# Fitting a nanobody to a loop of human histone deacetylase 6

How does a protein grip a loop that offers so little to hold? This site on human histone deacetylase 6 is a short stretch of acidic and small polar side chains, mixed with glycines, cysteines, a proline and an isoleucine. A binder has to make use of modest nonpolar surfaces, and any polar group it takes out of water needs a new partner.

The target sequence is: GPTPLPWCPHLVAVCPIPAAGLDVTQPCGDCGTIQENWVCLSCYQVYCGRYINGHMLQHHGNSGHPLVLSYIDLSAWCYYCQAYVHHQALLDVKNIAHQNKFGEDMPHPH

The starting nanobody is: EVQLVESGGGLVQAGGSLRLSCVASGITVGENPLAWYRQPPGNERDWVATIYEENTYYADSVKGRFTVSRDNAKNTLYLQMNSLEPEDTATYYCWDFWNEIWGQGTLVTVSS

Predicted complex (target, then binder):
Amino acid sequence: GPTPLPWCPHLVAVCPIPAAGLDVTQPCGDCGTIQENWVCLSCYQVYCGRYINGHMLQHHGNSGHPLVLSYIDLSAWCYYCQAYVHHQALLDVKNIAHQNKFGEDMPHPH
Amino acid sequence: EVQLVESGGGLVQAGGSLRLSCVASGITVGENPLAWYRQPPGNERDWVATIYEENTYYADSVKGRFTVSRDNAKNTLYLQMNSLEPEDTATYYCWDFWNEIWGQGTLVTVSS
């Protein structure tokens, strides 16, 4: 995918990972689709992307939560910056999602 | 080719229980992600519950009251509905995510 920004001002809104971890097979909390879901990095609710039913975009509109993580490719998107973001603050959440999705840690987390 | 047939709907009093069945043919229910949806009268179809791999998932409105399960030997998906409320009145459909096919639905009416 495209090269992410190395930082974004909205990283301050990323909240601690739930003690239960992440479940990349969790369906969209609104429509139940299992396709192209994202997790919100502020509240950890799961919703589908804009090419399915757009419920994560709706969640952003209702909550103002800025950063979401794709369960397809583990990229992080900031709605305010309209850009992918990767930063050290996101390494733990990406590694936990990777472990859940593939059963192993990311080979070279960055 | 692939067919899903729901049954078990009916009229039930609030606080009651009902078990719905969805019998599949042309597929094996043990591997496919399967879901229950419902369509209240005059409204859009709402997600209720999903079974996928070894996990079950529920809409907030039914958590703690409904249980989705499957019986691979009978090729059947179930929805156990407890503590029913009038708001649960709807036609209930099963859905197969991989084949993208709906059943024909079974009507549940919950009276107060």

All structures and outcomes here are computed, not measured, so the effects on binding may be mistaken. Residues are numbered sequentially along each chain, without an antibody numbering scheme.

The site runs from target Asp23 to Gln35. In the nanobody's framework, Trp47 covers target Pro27, Gly29, Cys31 and Gly32, while Tyr37 hydrogen-bonds to the backbone of target Cys31. The binding loops supply the rest: Pro33 in CDR1, Thr50, Tyr52 and Tyr57 in CDR2, and Phe97 in CDR3. Each variant is made from, and compared with, the best design so far, called the working design.

## Tyr57Asn

What happens when the binder's Tyr57 becomes asparagine? The replacement is predicted to weaken binding greatly. The tyrosine hydrogen-bonds to target Asp23 and Thr25 and lies against Asp23, Gln26 and Pro27. With asparagine, no reliable complex emerges. An amide can form hydrogen bonds too, but it probably lacks the reach and surface of the ring.

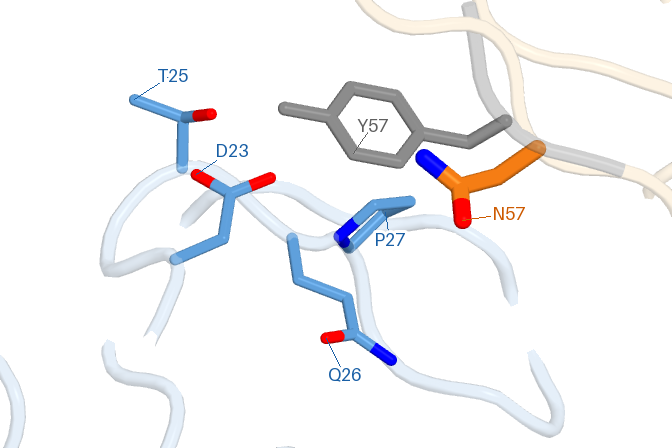
Tyr57Asn beside target Asp23, Thr25, Gln26 and Pro27, with the old side chain in gray, the new one in orange and target residues in blue. Dashes in these pictures mark polar contacts in a single prediction; the description keeps to bonds found in a majority of the models.

## Tyr57Arg

How does a long, positive side chain fare at the same position? Predicted binding is sharply reduced. Arginine could in principle pair with target Asp23, yet the binder's placement becomes uncertain. A flexible chain may be a poor substitute for a rigid ring lying along target Gln26 and Pro27.

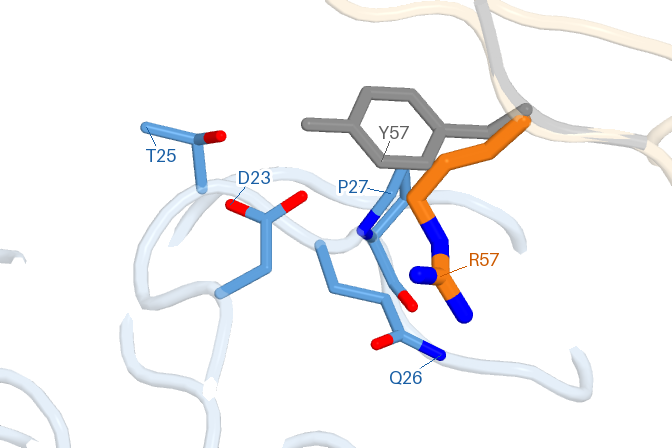
Tyr57Arg laid onto the earlier design's pose, near target Asp23, Thr25, Gln26 and Pro27.

## Phe97Ser

What does serine do in place of Phe97 in CDR3? The modelled interaction gets much weaker. Phenylalanine rests against target Ile34, the site's most prominent hydrocarbon side chain, whereas the serine variant finds no dependable orientation. Small and polar, serine would presumably leave that isoleucine poorly covered.

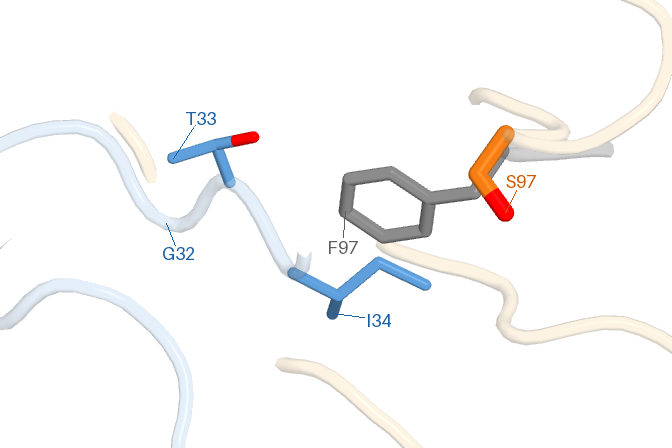
Phe97Ser laid onto the earlier design's pose, near target Gly32, Thr33 and Ile34.

## Asn55Glu

Suppose Asn55 in CDR2 becomes glutamate: what follows? This is predicted to impair binding severely. The asparagine only grazes target Asp23 and Thr25, but with glutamate the complex is no longer well defined. Repulsion from Asp23 could contribute, although so light a contact leaves the cause unclear.

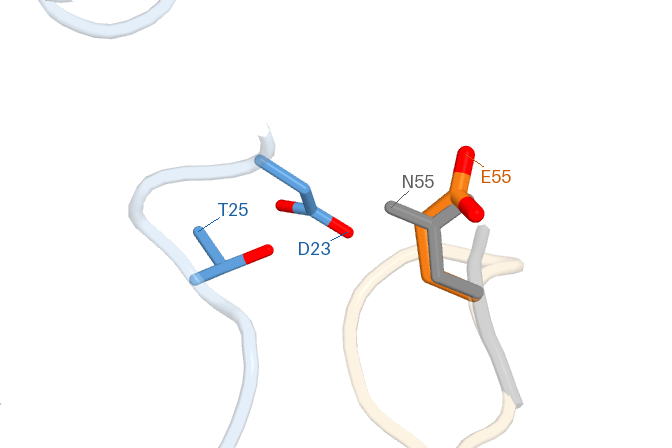
Asn55Glu laid onto the earlier design's pose, near target Asp23 and Thr25.

## Pro33Ala

What comes of exchanging Pro33 in CDR1 for alanine? Predicted binding falls steeply. The binder's proline sits against target Ile34, and the alanine variant yields no trustworthy arrangement. Proline both offers a compact nonpolar surface and restrains the backbone, and either property might matter here.

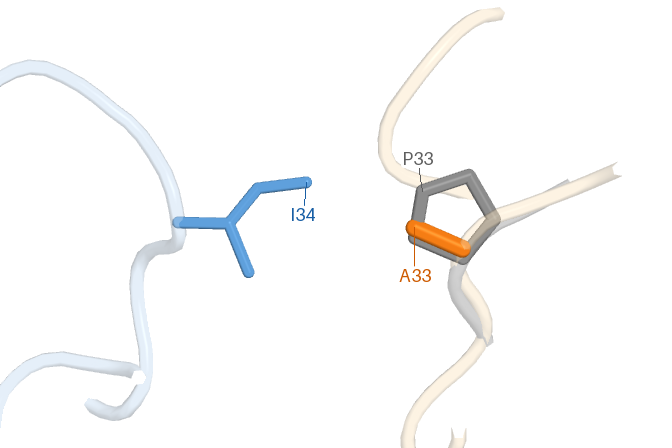
Pro33Ala next to target Ile34.

## Glu100Arg

What is the effect of reversing the charge at Glu100 in CDR3? Binding is predicted to weaken markedly. The glutamate has no lasting contact with the target, yet the arginine variant cannot be placed with confidence. The contacts do not explain this result.

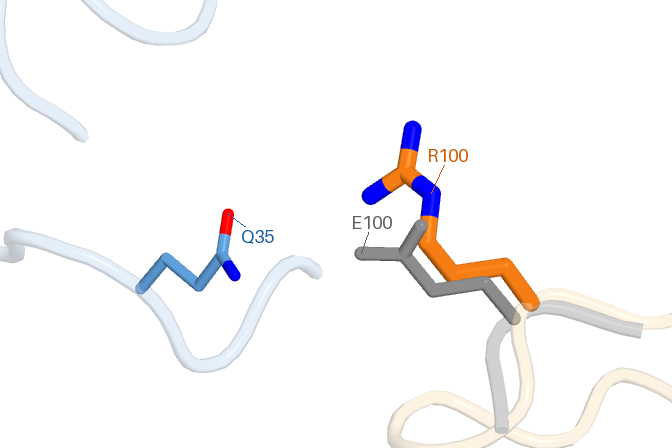
Glu100Arg shown with target Gln35.

## Tyr57Ser

How does serine compare with tyrosine at binder position 57? The modelled interaction is far weaker, with no settled binding geometry. Both residues carry a hydroxyl, but serine holds it close to the backbone. It probably cannot reach target Asp23 and Thr25 as tyrosine does, and it has no ring to lay against target Pro27.

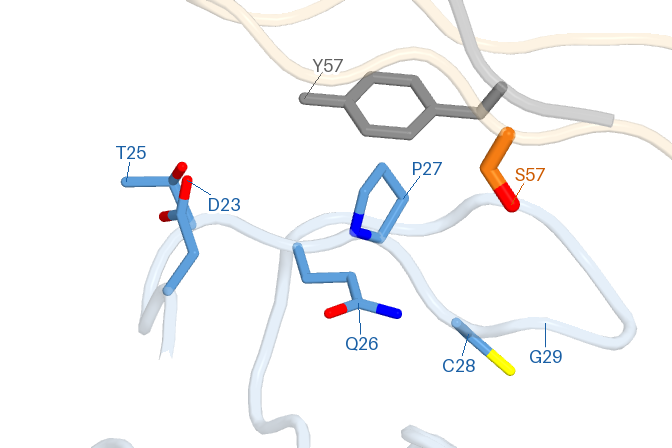
Tyr57Ser beside the target stretch from Asp23 to Gly29.

## Glu53Lys

What happens if Glu53 in CDR2 becomes lysine? Predicted binding is heavily reduced. The glutamate merely brushes target Thr25, and the lysine variant has no convincing fit. That marginal contact offers little explanation, but a site containing aspartates evidently does not guarantee a predicted gain from positive charge.

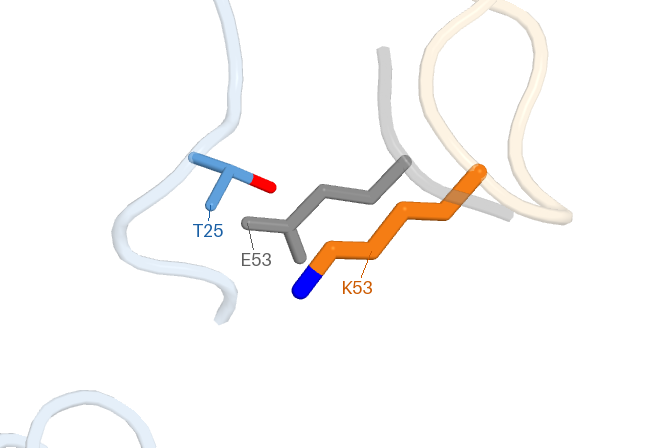
Glu53Lys near target Thr25.

## Tyr57Trp

What does a larger aromatic side chain do at position 57? Tryptophan is predicted to impair binding substantially, and the docking becomes unreliable. Its indole is broader than tyrosine's ring and holds its hydrogen-bond donor elsewhere. It may be unable to lie along target Gln26 and Pro27 while also satisfying Asp23.

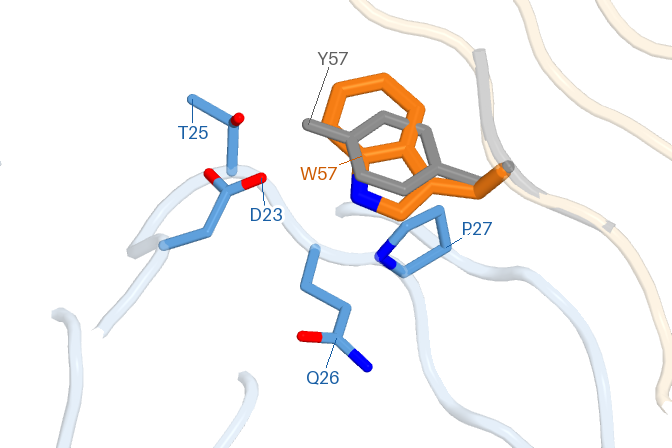
Tyr57Trp laid onto the earlier design's pose, near target Asp23, Thr25, Gln26 and Pro27.

## Phe97Leu

Where does leucine at binder position 97 leave us? The modelled interaction weakens drastically. Leucine is hydrophobic, like the phenylalanine that meets target Ile34, but no credible complex results. Taken with the serine variant, this suggests that the position needs the size or flat face of a ring.

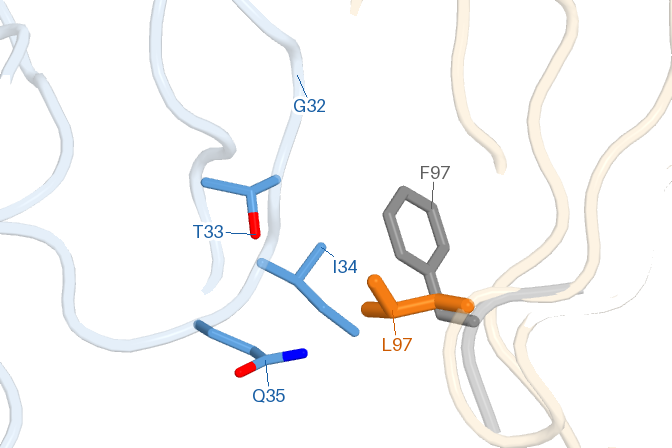
Phe97Leu laid onto the earlier design's pose, near target Gly32, Thr33, Ile34 and Gln35.

## Tyr57Glu

And what of an acidic side chain at position 57? Predicted binding drops a long way, leaving the orientation in doubt. Glutamate gives up the ring against target Gln26 and Pro27 and would bring negative charge toward Asp23. Since neutral and positive replacements also fare poorly, losing tyrosine's particular fit is the likelier common cause.

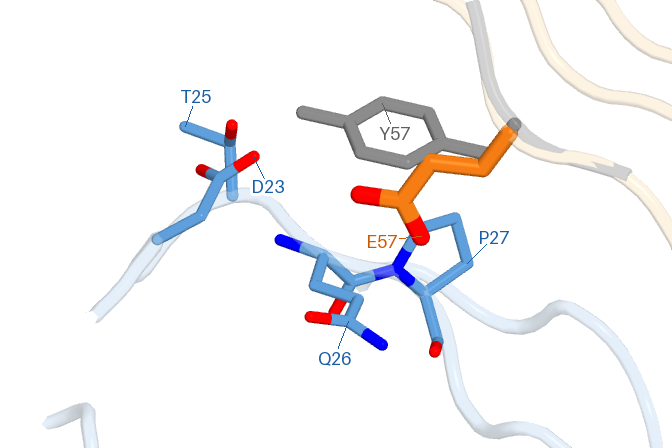
Tyr57Glu laid onto the earlier design's pose, near target Asp23, Thr25, Gln26 and Pro27.

## Asn55Thr

How does threonine do in place of Asn55? It is predicted to weaken binding greatly. Asparagine's faint contact with target Asp23 and Thr25 gives way to an unresolved complex. Threonine is neutral, so charge cannot explain both this result and that of glutamate. Perhaps asparagine's amide geometry or backbone preferences suit this part of CDR2.

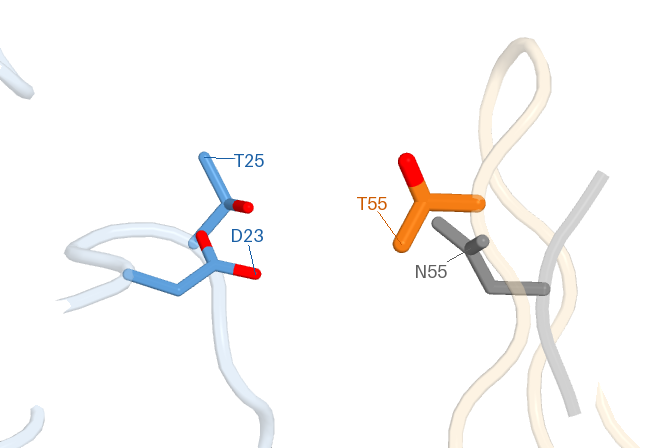
Asn55Thr near target Asp23 and Thr25.

## Phe97Trp

What follows when Phe97 becomes tryptophan? Predicted binding is improved. Where phenylalanine meets only target Ile34, tryptophan lies against Thr33 as well. The wider ring system plausibly covers more of the loop while keeping the aromatic face that serine and leucine lack. This variant becomes the working design.

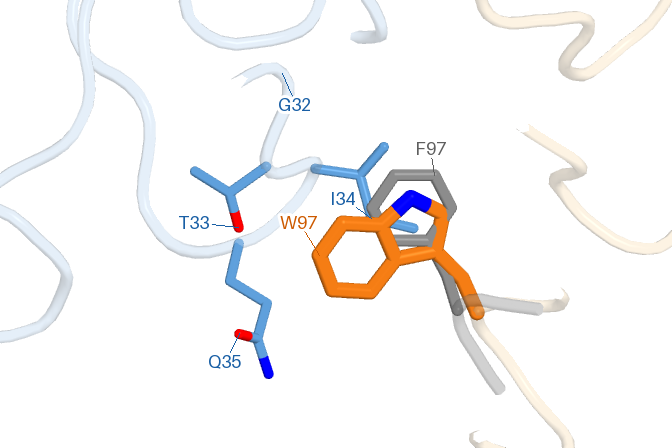
Phe97Trp beside target Gly32, Thr33, Ile34 and Gln35.

## Tyr57Thr

With Trp97 in place, what does threonine do at position 57? The modelled interaction becomes much weaker. Tyrosine's hydrogen bonds to target Asp23 and Thr25 and its contact with Gln26 and Pro27 give way to an uncertain placement. Threonine, like serine, probably holds its hydroxyl too near the backbone. The working design keeps Tyr57.

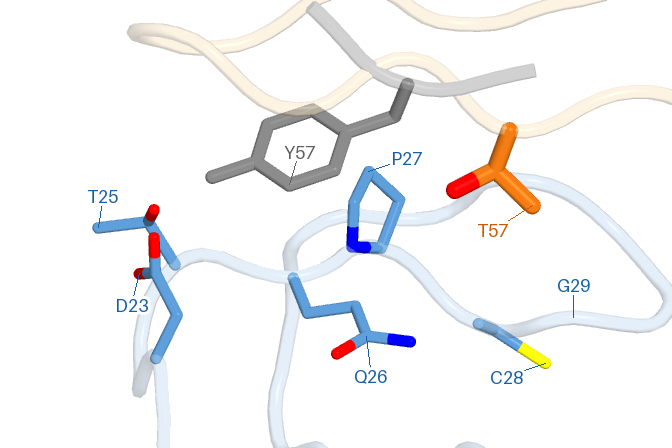
Tyr57Thr beside the target stretch from Asp23 to Gly29.

## Tyr52Pro

What happens when Tyr52 in CDR2 becomes proline? The replacement is predicted to strengthen binding. Tyrosine touches target Thr25 and Ile34, while proline keeps only the Thr25 contact, and the neighbors change too. Binder Thr50 gains a hydrogen bond to the backbone of target Gly32, binder Asn55 gains one to target Asp23, and binder Tyr57 loses its bond to target Thr25.

A compact, rigid proline may let CDR2 settle differently against the target, so that the new bonds outweigh the lost contacts. Pro52 joins Trp97 in the working design.

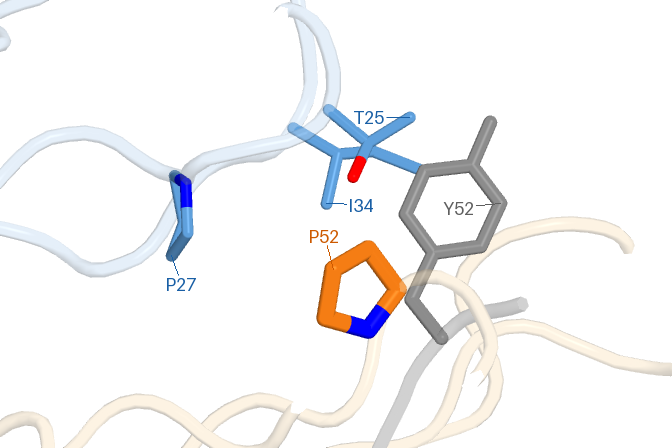
Tyr52Pro beside target Thr25, Pro27 and Ile34.

## Pro52Ser

How does serine compare with the new proline? Predicted binding is greatly reduced. Serine makes no persistent contact with the target, so the contact with Thr25 goes, as does the bond from binder Thr50 to the backbone of target Gly32. Smallness alone therefore seems not to explain proline's advantage. Its nonpolar ring and backbone restraint are likelier reasons, and Pro52 stays.

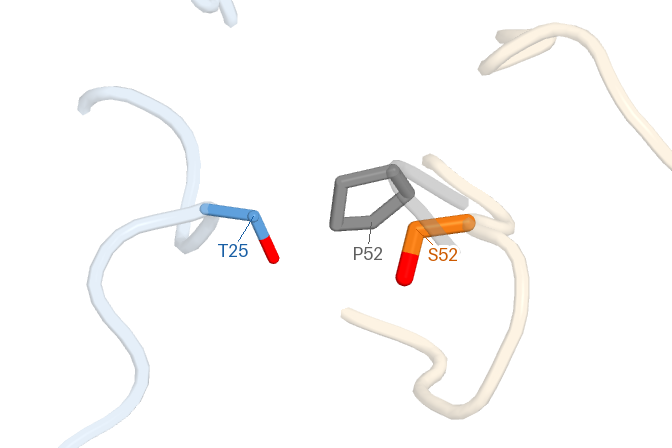
Pro52Ser near target Thr25, with the old binder laid onto the new pose.

## Trp97Tyr

What does tyrosine do in place of Trp97? The modelled interaction gets stronger. Tyrosine keeps tryptophan's contacts with target Thr33 and Ile34, and also lies against Gly32 and hydrogen-bonds to its backbone. Binder Thr50 loses its own bond to that glycine.

Glycine leaves its backbone accessible, and tyrosine's hydroxyl is probably a good partner for it while the ring covers the neighboring residues. The working design now carries Pro52 and Tyr97.

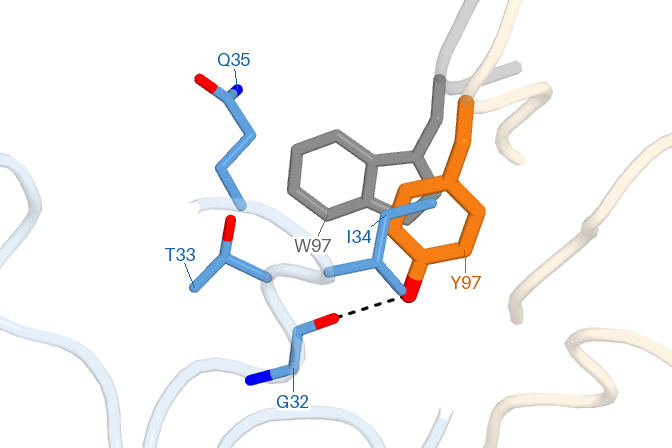
Trp97Tyr beside target Gly32, Thr33, Ile34 and Gln35.

## Tyr97Leu

How does leucine fare at position 97 in this altered setting? It is predicted to impair binding severely, and no clear complex forms in the model. Leucine's side chain cannot reproduce tyrosine's hydrogen bond to target Gly32 or its flat surface along Thr33 and Ile34. Since phenylalanine serves without a hydroxyl, the missing ring is probably the main problem. Tyr97 is retained.

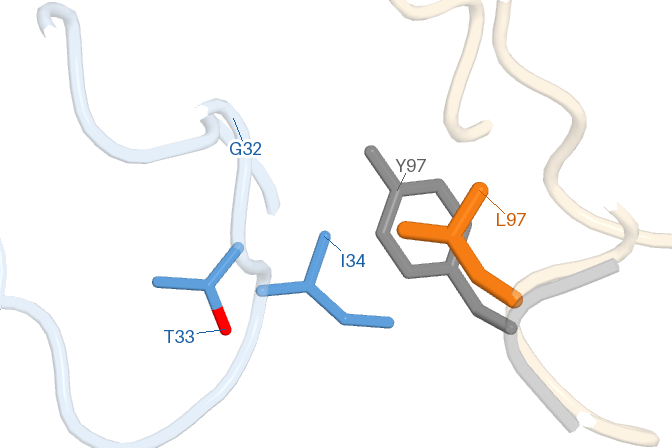
Tyr97Leu near target Gly32, Thr33 and Ile34.

## Pro33Ile

What comes of putting isoleucine at binder position 33? Predicted binding is far weaker. Isoleucine might seem a natural partner for target Ile34, which the proline touches, but the variant has no dependable position on the target. With both alanine and isoleucine faring poorly, proline's shape or its hold on CDR1 probably matters more than hydrophobicity. Pro33 remains.

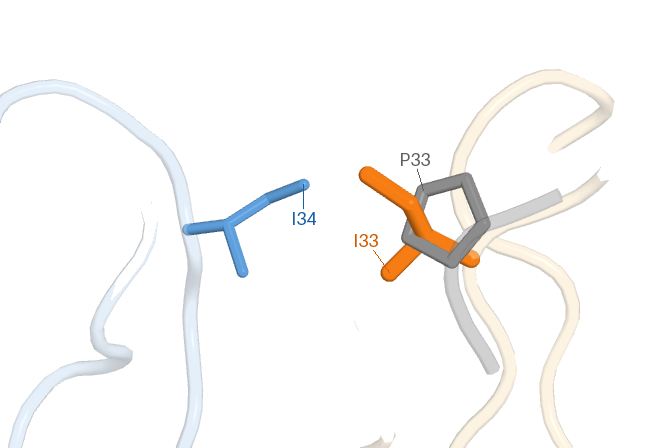
Pro33Ile next to target Ile34.

## What this target asks of a binder

The best design overall is Tyr52Pro/Phe97Tyr, with a confidently modelled interface and predicted binding far better than at the start.

Its sequence is: EVQLVESGGGLVQAGGSLRLSCVASGITVGENPLAWYRQPPGNERDWVATIPEENTYYADSVKGRFTVSRDNAKNTLYLQMNSLEPEDTATYYCWDYWNEIWGQGTLVTVSS

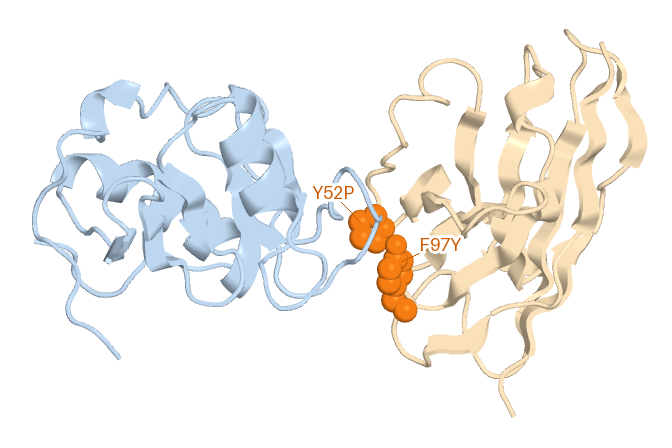
The whole final complex, with the target in pale blue, the binder in pale orange and the side chains that differ from the start as orange spheres.

The predictions favor an aromatic ring at each end of the site. At binder position 57 they favor tyrosine specifically, hydrogen-bonded to target Asp23 and lying along Gln26 and Pro27. Position 97 accepts phenylalanine and tryptophan, but the preferred residue is again tyrosine, which covers target Gly32, Thr33 and Ile34 and bonds to the glycine's backbone.

They also favor proline at binder positions 33 and 52, against target Ile34 and Thr25 respectively, and asparagine at 55, bonded to target Asp23. The middle of the site is held by binder Trp47 over target Pro27, Gly29, Cys31 and Gly32, by Thr50 against target Pro27, and by Tyr37 at the backbone of target Cys31. These positions are never varied, so their preferences remain untested.

The predictions argue against small polar, aliphatic or charged substitutes where tried for the tyrosines, against tryptophan at 57 and serine at 52, and against replacing Pro33 or Asn55. They also disfavor charge reversal at binder Glu53 and Glu100, although the contacts do not show why. Overall, they favor rigid, closely fitting rings, with neutral hydrogen-bonding groups placed to meet the loop's aspartate and exposed backbone.